# Antibody Fv mutations against a TolC family protein

The target is a TolC family protein from a Rhodospirillaceae bacterium.

Target sequence: MKLSWQSLLTARNRLDLLENAVNIATEVFISRKKLREAGKETVINVLDAENEVSNAQINYTAASYDERLSIYQLLLSMGRLNPAFLNLS

Starting Fv, numbered sequentially along each chain: VH: EVQLVESGGDLVKPGGSLKLSCAASGFTFSSYWMSWVRQTPDKRLEWVATIKRLGSGEYYPDSVKGRFTISRDNAKNTLYLQMSSLKSEDSAMYYCARGSEIAPTSFDYWGQGTLVTVSA VL: DIVMTQSPSSLTVTAGEKVTMSCTSSQSLESPFKGLYYLTWYQQKPGQPPKVLIYWADDRASGVPDRFTGSGSGTDFTLTISSVQAEDLAVYYCQNNDYNSPTFGGGTKLELK

Computed backbone of the complex, before any changes:
């Protein structure tokens, strides 16, 4: 029970941090696009920033599945897991 | 087509409580930050609350902190605002707003609003 | 909170005129990344909810006509309409779109003679 609760807290903290990382990667990408339009940035660096947005989104998605699994593990430890709760997304 | 439909606005007395709902359709609701923004009778816009995609974080201005709670049910594509200890300065049109992909607190879609009136 | 101040509070112009309106923030809106400012412009036509016009101080939203131009940096921002059309009759709001505490300006009402 304690381990399930701590796993959920850890998963939620990581999810919050990774959502911030998505926002930061998005700002970098937009900044580099603006610099490219002004002739102050390479196409390769714009593409690299776009890839970093995709990577941040993938990491966020993976963390969202971990958080969902932690919820299911907590509900199972409390005896509350059934088919109706499986649609919590 | 993105749609946001607010409901639950009403006339209430000071100190009262009210729960607003926003039904979302036409997009993947769980992929977006959602916010409540109100417009007071003098036409000023005031941000009220924001909730991250999976409810992992909530933000409030000091004017409503402790009195208002934003929540979401991603299975029902519904955003909520629970308001308590209502004051006359809370009287406004309450909009449900979707955060854009490039700036999550820049609102690319808004509902038509639901009117909240707080008077004695 | 960052206070957003808009001026003028209202404008009356003739169709075809160039319109400039100002938005000033109490603190710099510069992002950690060069050339980015946390500034969004909205248009609200009578009887409608607001509609986003411009992201990041100068990026027009999809479907927004070229006559709308955002500019500025730091604490001072401008929305310009190069040739006002009848359908531009609205209130224009600027917004600090910082993630933690977004705040709106008081609006500039645009009217046609």
């Amino acid at each position: 029970m304690k381990l399930s609760w701590q796993s959920l807290l850890t998963a939620r903290n990581r999810l919050d941090l990774l959502e911030n990382a998505v926002n930061i990667a998005t700002e970098v990408f937009i900044s580099r696009k603006k610099l490219r339009e002004a002739g102050k940035e390479t196409v390769i660096n714009v593409l690299d920033a776009e890839n970093e947005v995709s990577n941040a989104q993938i990491n966020y998605t993976a963390a969202s599945y971990d958080e969902r699994l932690s919820i299911y593990q907590l509900l199972l430890s409390m005896g509350r897991l059934n088919p109706a709760f499986l649609n919590l997304s | 087509e993105v749609q946001l439909v607010e409901s639950g606005g009403d006339l209430v007395k000071p100190g009262g409580s009210l729960k607003l709902s926003c039904a979302a359709s036409g997009f993947t609701f769980s992929s977006y930050w959602m916010s409540w923004v109100r417009q007071t009778p003098d036409k000023r816009l005031e941000w009220v609350a924001t909730i991250k995609r999976l409810g992992s974080g909530e933000y409030y201005p000091d004017s409503v902190k402790g009195r208002f709670t934003i929540s979401r049910d991603n299975a029902k594509n519904t955003l909520y605002l629970q308001m308590s200890s209502l004051k006359s300065e809370d009287s406004a049109m309450y909009y449900c707003a979707r955060g854009s992909e490039i700036a999550p607190t820049s609102f690319d879609y808004w509902g038509q609003g639901t009117l909240v009136t707080v008077s004695a | 909170d960052i206070v957003m101040t808009q001026s003028p509070s209202s404008l009356t112009v003739t169709a075809g005129e160039k319109v400039t309106m100002s938005c000033t923030s109490s603190q710099s809106l510069e992002s950690p990344f060069k050339g980015l400012y946390y500034l969004t412009w909205y248009q609200q036509k009578p009887g409608q909810p607001p509609k986003v016009l411009i992201y990041w101080a100068d990026d027009r939203a999809s479907g927004v006509p070229d006559r709308f131009t955002g500019s500025g940096s730091g604490t001072d921002f401008t929305l310009t309409i190069s040739s006002v059309q009848a359908e531009d009759l609205a209130v224009y709001y600027c917004q600090n779109n910082d993630y933690n505490s977004p705040t709106f300006g008081g609006g500039t009402k645009l009217e046609l003679k």

Every structure and binding outcome here is computed rather than measured.

## Heavy-chain Arg53Leu, light-chain Tyr38Ser and Tyr99Ser

Heavy-chain Arg53 salt-bridges target Glu19 and rests against target Tyr60, while both light-chain tyrosines hydrogen-bond target Glu27. The variant is predicted to underperform the parent, here the starting Fv, by a wide margin. It cannot be placed reliably, perhaps because both glutamates lose partners at once.

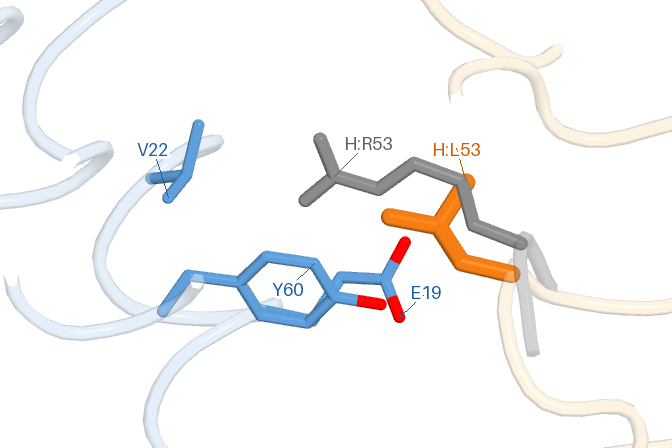
Heavy-chain Arg53Leu overlaid on the parent's pose, old side chain gray and new orange, with target Glu19, Val22 and Tyr60 blue. Here and below, any dashes link polar atoms that lie close in one sampled model; the text follows the consensus of the predictions, so the two can differ.

## Heavy-chain Trp33Lys and Leu54Trp

Heavy-chain Trp33 hydrogen-bonds target Glu19, and heavy-chain Leu54 touches target Leu15 and Ser64. The pair probably impairs predicted binding. The lysine salt-bridges Glu19 and the new tryptophan reaches target Arg12, Glu67 and Ile71. However, heavy-chain Lys52 loses target Glu19 and Asn20, which may outweigh those gains.

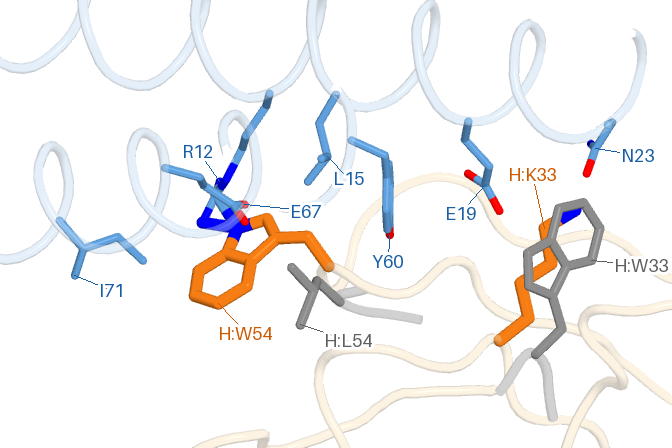
Heavy-chain Leu54Trp and Trp33Lys with target Arg12, Glu19, Glu67 and Ile71.

## Light-chain Leu36Val and Asp59Tyr

Light-chain Leu36, in CDR-L1, covers target Glu27, Ile30, Ser31 and Lys34, and light-chain Asp59 salt-bridges that lysine. For this variant, computed binding is lower. Valine no longer reaches Lys34, and the tyrosine meets target Ile30 and Lys33 instead. A looser hold on Lys34 is a plausible cause, despite a new backbone hydrogen bond to it.

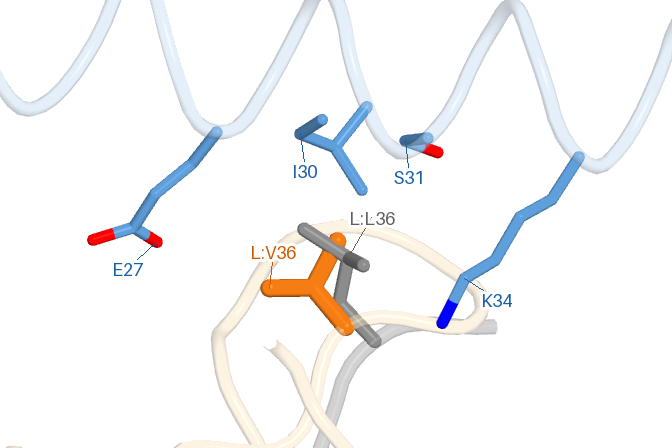
Light-chain Leu36Val with target Glu27, Ile30, Ser31 and Lys34.

## Heavy-chain Leu54Phe and Ile102Val, light-chain Leu36Phe

Heavy-chain Leu54 lies against target Leu15, while heavy-chain Ile102 and light-chain Leu36 share target Ile30. If these mutations are made, the Fv is expected to bind far worse. No dependable structure emerges, so crowding by the two rings is only a guess.

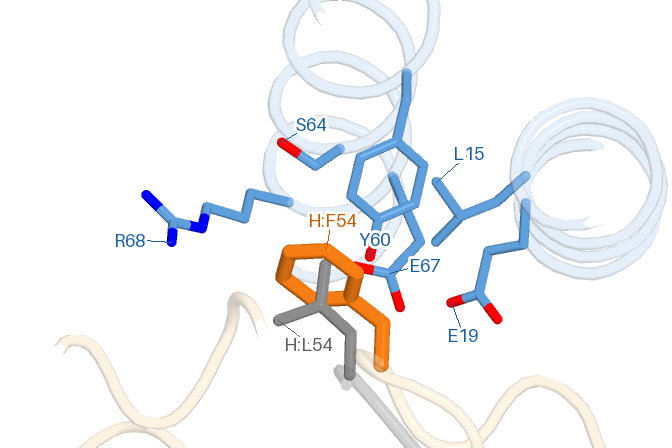
Heavy-chain Leu54Phe with target Leu15, Tyr60 and Ser64.

## Light-chain Gly35His and Tyr99Trp

Light-chain Gly35 grazes target Lys34, and light-chain Tyr99 touches target Asn23 and hydrogen-bonds Glu27. In silico, the pair should leave affinity about unchanged. Histidine meets target Leu35 and tryptophan shifts to target Asn20, possibly offsetting the lost bond. The parent stays.

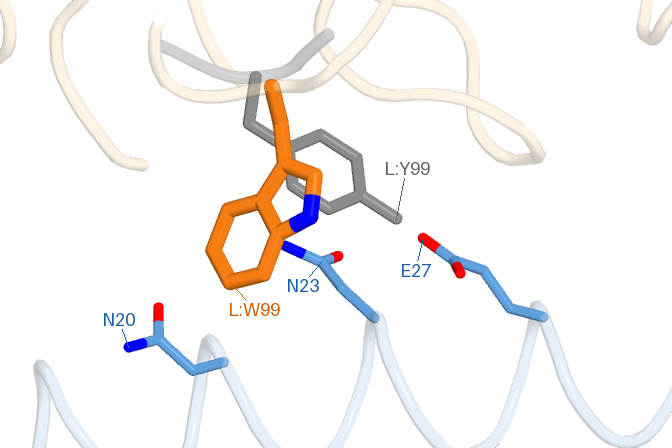
Light-chain Tyr99Trp with target Asn20, Asn23 and Glu27.

## Heavy-chain Arg53Lys and Ser56Thr, light-chain Phe33Asn

Heavy-chain Arg53 and Ser56 both bond to target Glu19, and light-chain Phe33 leans on target Ile24, Glu27 and Val28. If tested, this variant is predicted to come out ahead, and it becomes the parent. Asparagine adds a hydrogen bond to Glu27, and its amide probably suits a carboxylate better than a phenyl ring does. The lysine keeps target Glu19 and Tyr60 without the salt bridge, and threonine keeps target Leu15 without the Glu19 bond. No mutation can be credited alone.

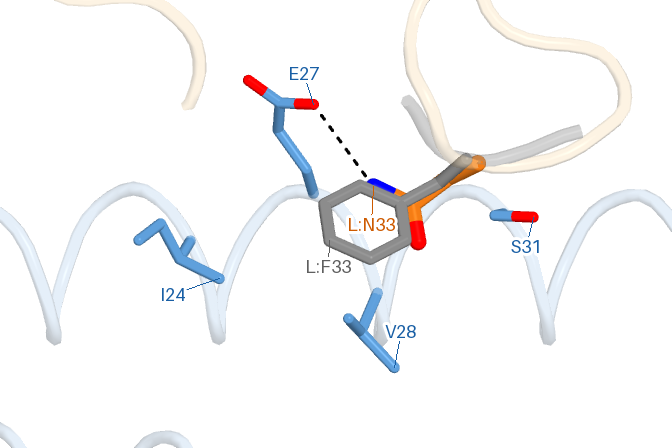
Light-chain Phe33Asn with target Ile24, Glu27 and Val28.

## Heavy-chain Pro104Tyr, light-chain Leu36Tyr

Heavy-chain Pro104, in CDR-H3, skims target Asn23, and light-chain Leu36 lies along the target helix around Ile30. The variant falls far below the parent in the prediction. Its placement is uncertain, but added bulk or an altered loop could be responsible.

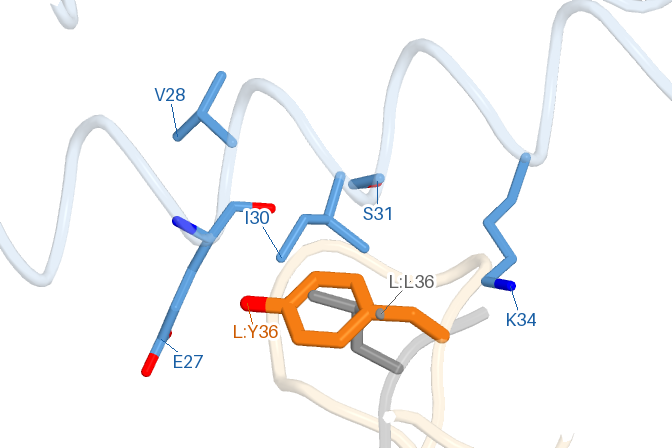
Light-chain Leu36Tyr with target Glu27, Ile30 and Lys34.

## Heavy-chain Lys53Pro and Pro104Gly

Heavy-chain Lys53 makes a backbone hydrogen bond with target Glu19, while heavy-chain Pro104 has little contact. These mutations probably impair modelled binding severely, and no trustworthy pose results. Proline lacks a backbone NH and glycine adds flexibility, so both loops may be disturbed.

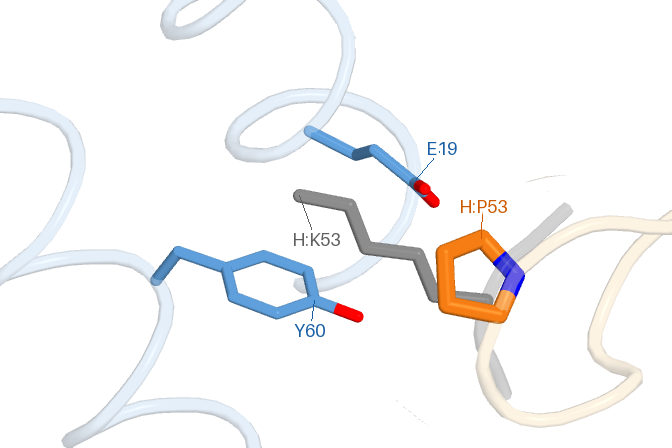
Heavy-chain Lys53Pro overlaid on the parent's pose, with target Glu19 and Tyr60.

## Heavy-chain Leu54Tyr, light-chain Tyr38Lys and Asp58Trp

Heavy-chain Leu54 touches target Leu15 and Ser64, light-chain Tyr38 hydrogen-bonds target Glu27, and light-chain Asp58 salt-bridges target Lys34. For this trio, predicted binding is much lower. The new tyrosine meets target Tyr60 and Ser64, but both light-chain bonds vanish, which likely matters more.

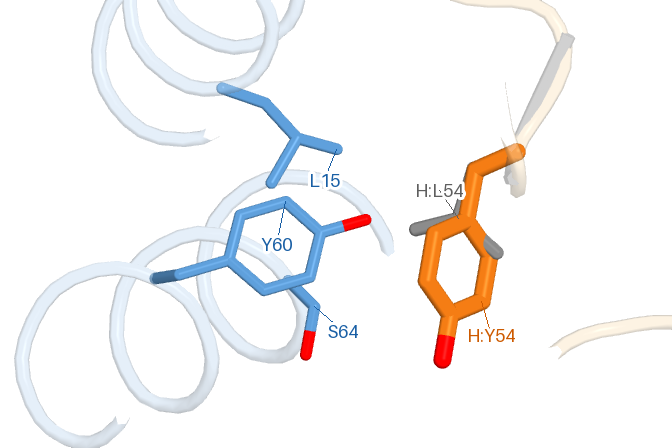
Heavy-chain Leu54Tyr with target Leu15, Tyr60 and Ser64.

## Heavy-chain Lys53Tyr and Gly55Ala, light-chain Leu36Gly

Heavy-chain Lys53 and Gly55 make backbone hydrogen bonds with target Glu19 and Arg12 respectively, and light-chain Leu36 covers the helix around target Ile30. With these mutations, the Fv is expected to bind far worse. Tyrosine preserves the lysine's contacts, but alanine loses Arg12 and the new glycine gives up the leucine's packing. Those losses seem the likelier cause.

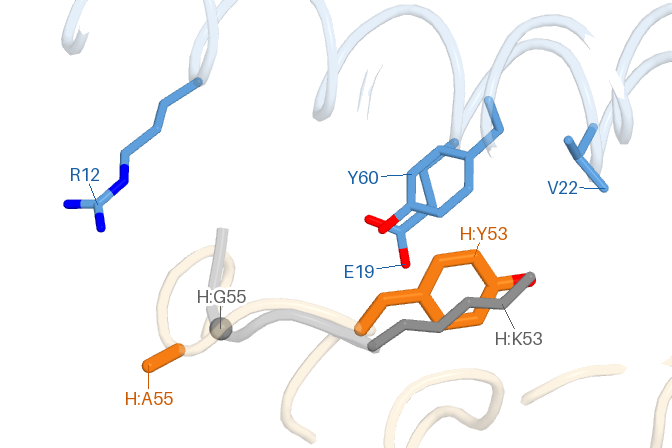
Heavy-chain Lys53Tyr and Gly55Ala with target Arg12, Glu19 and Tyr60.

## Heavy-chain Leu54Gln and Gly57Ser

In CDR-H2, Leu54 rests against target Leu15 and Ser64, while heavy-chain Gly57 has no lasting contact. In silico, the pair should raise affinity, and this variant becomes the parent. Glutamine retains Leu15 and gains a backbone hydrogen bond with target Arg12. The serine and heavy-chain Thr56 both hydrogen-bond target Asp16, which heavy-chain Lys52 now also rests against. A more polar loop appears to suit this charged patch, though the two mutations are not tested separately.

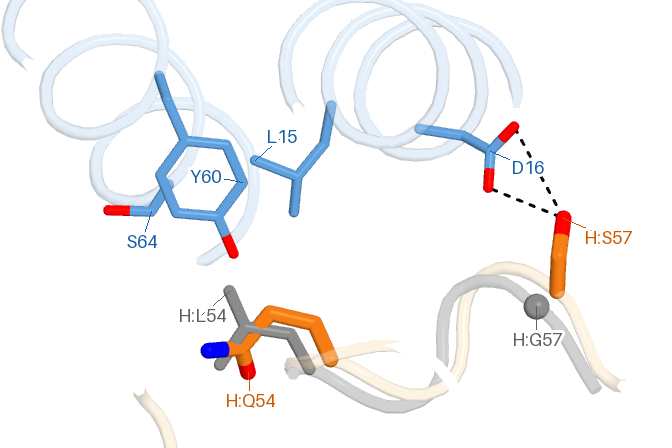
Heavy-chain Leu54Gln and Gly57Ser with target Leu15, Asp16 and Ser64.

## Heavy-chain Gly55Tyr, light-chain Lys34Met

Backbone hydrogen bonds link heavy-chain Gly55 to target Arg12 and light-chain Lys34 to target Ser31. If tested, this variant is predicted to finish behind the parent. Methionine keeps its bond and adds target Leu35, but CDR-H2 loses bonds to target Arg12 and Asp16. As with alanine, a side chain at position 55 may distort the loop.

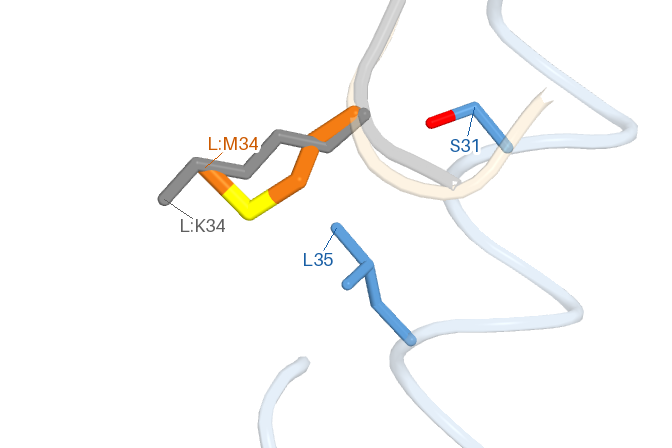
Light-chain Lys34Met with target Ser31 and Leu35.

## Heavy-chain Ser57Leu, light-chain Asn33Asp

Heavy-chain Ser57 hydrogen-bonds target Asp16, and light-chain Asn33 does the same for target Glu27. The variant is computed to underperform the parent greatly. Both bonds disappear, as does the one from heavy-chain Thr56 to Asp16. Leucine's side chain cannot donate a hydrogen bond, and aspartate is probably repelled by Glu27.

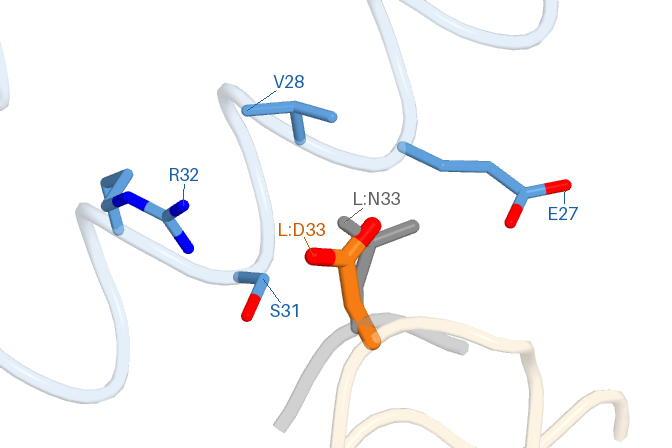
Light-chain Asn33Asp with target Glu27, Val28 and Ser31.

## Heavy-chain Trp33Gln and Thr56Lys, light-chain Trp56Asn

Heavy-chain Trp33 and Thr56 hydrogen-bond target Glu19 and Asp16 respectively, and light-chain Trp56 covers target Glu27 and Ile30. The trio probably weakens predicted binding sharply. Both tryptophan replacements hardly reach the target, and the lysine sits beside target Arg12. Repulsion may explain why CDR-H2 loses its backbone bonds to that arginine.

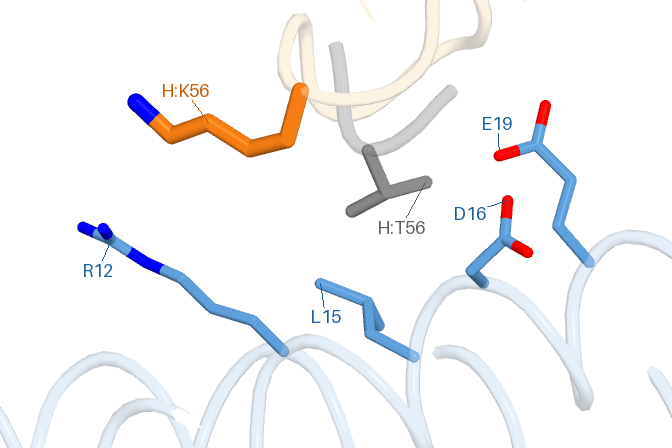
Heavy-chain Thr56Lys with target Arg12, Leu15 and Asp16.

## Heavy-chain Ser57Pro, light-chain Leu36Tyr and Tyr99Lys

Heavy-chain Ser57 bonds to target Asp16, while light-chain Leu36 and Tyr99 both contact target Glu27. For this variant, modelled binding is far lower. Without a reliable pose, contacts cannot explain the result, although two hydrogen-bonding side chains have been replaced.

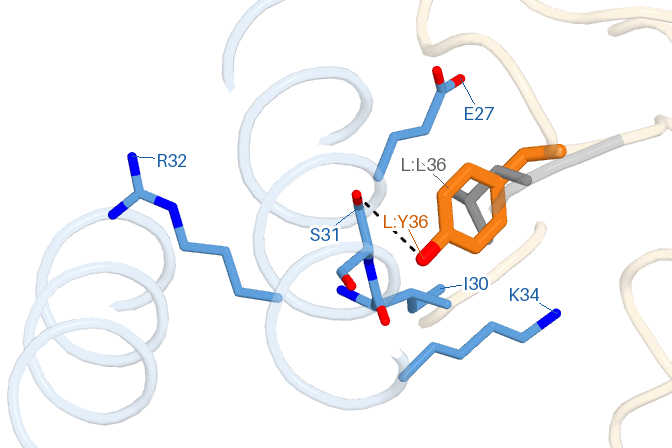
Light-chain Leu36Tyr with target Glu27, Ile30, Arg32 and Lys34.

## Heavy-chain Glu101Lys, light-chain Leu36Tyr

Heavy-chain Glu101 only brushes target Thr26, and light-chain Leu36 touches target Glu27, Ile30 and Lys34. If both mutations are made, the Fv is expected to bind much worse. The new lysine stays peripheral. Tyrosine hydrogen-bonds Glu27, but light-chain Ser31 and Asn33 lose their own bonds to it, suggesting that the ring displaces better partners.

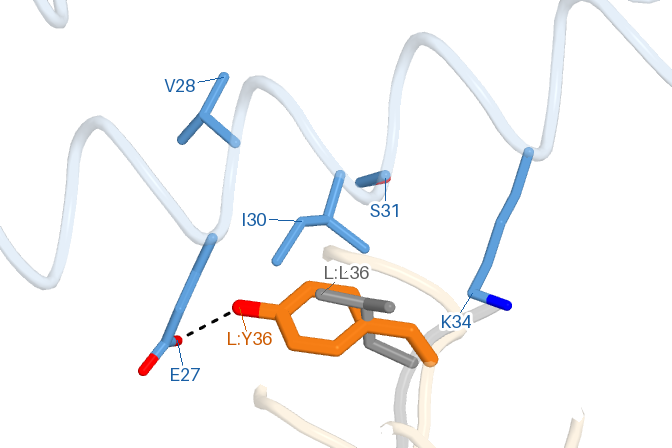
Light-chain Leu36Tyr with target Glu27, Ser31 and Lys34.

## The resulting Fv

The best design carries heavy-chain Arg53Lys, Leu54Gln, Ser56Thr and Gly57Ser with light-chain Phe33Asn. It is predicted to bind far better than the starting Fv, with a confidently modelled interface.

Final sequence: VH: EVQLVESGGDLVKPGGSLKLSCAASGFTFSSYWMSWVRQTPDKRLEWVATIKKQGTSEYYPDSVKGRFTISRDNAKNTLYLQMSSLKSEDSAMYYCARGSEIAPTSFDYWGQGTLVTVSA VL: DIVMTQSPSSLTVTAGEKVTMSCTSSQSLESPNKGLYYLTWYQQKPGQPPKVLIYWADDRASGVPDRFTGSGSGTDFTLTISSVQAEDLAVYYCQNNDYNSPTFGGGTKLELK

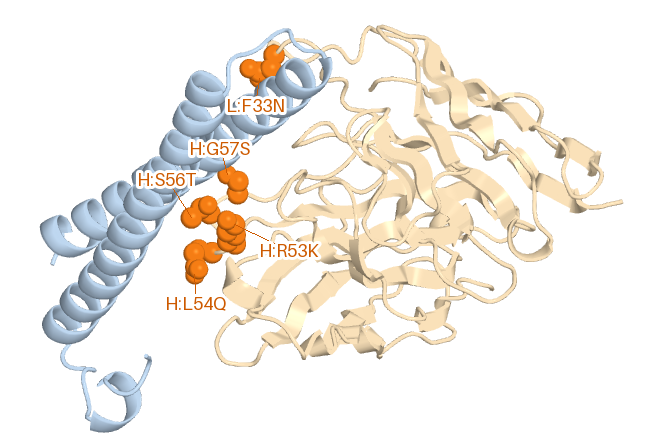
The final complex, target pale blue and Fv pale orange, with mutated side chains as orange spheres.

## What this target wants

Around target Arg12, Asp16 and Glu19, the predictions favor heavy-chain Trp33 beside a polar CDR-H2: lysines at 52 and 53, glutamine at 54, glycine at 55, and small hydroxyl side chains at 56 and 57.

Around target Glu27, they favor neutral hydrogen-bond donors, namely light-chain Ser31, Asn33, Tyr38 and Tyr99, although tryptophan at 99 is tolerated alongside Gly35His. Light-chain Leu36 and Trp56 supply packing against target Ile30, while light-chain Asp58 and Asp59 pair with target Lys34.

The predictions disfavor like charges beside target Arg12 or Glu27, proline at heavy-chain 53 or 57, side chains at heavy-chain 55, and smaller or aromatic replacements for light-chain Leu36. Each of these preferences is inferred from mutations made in combination.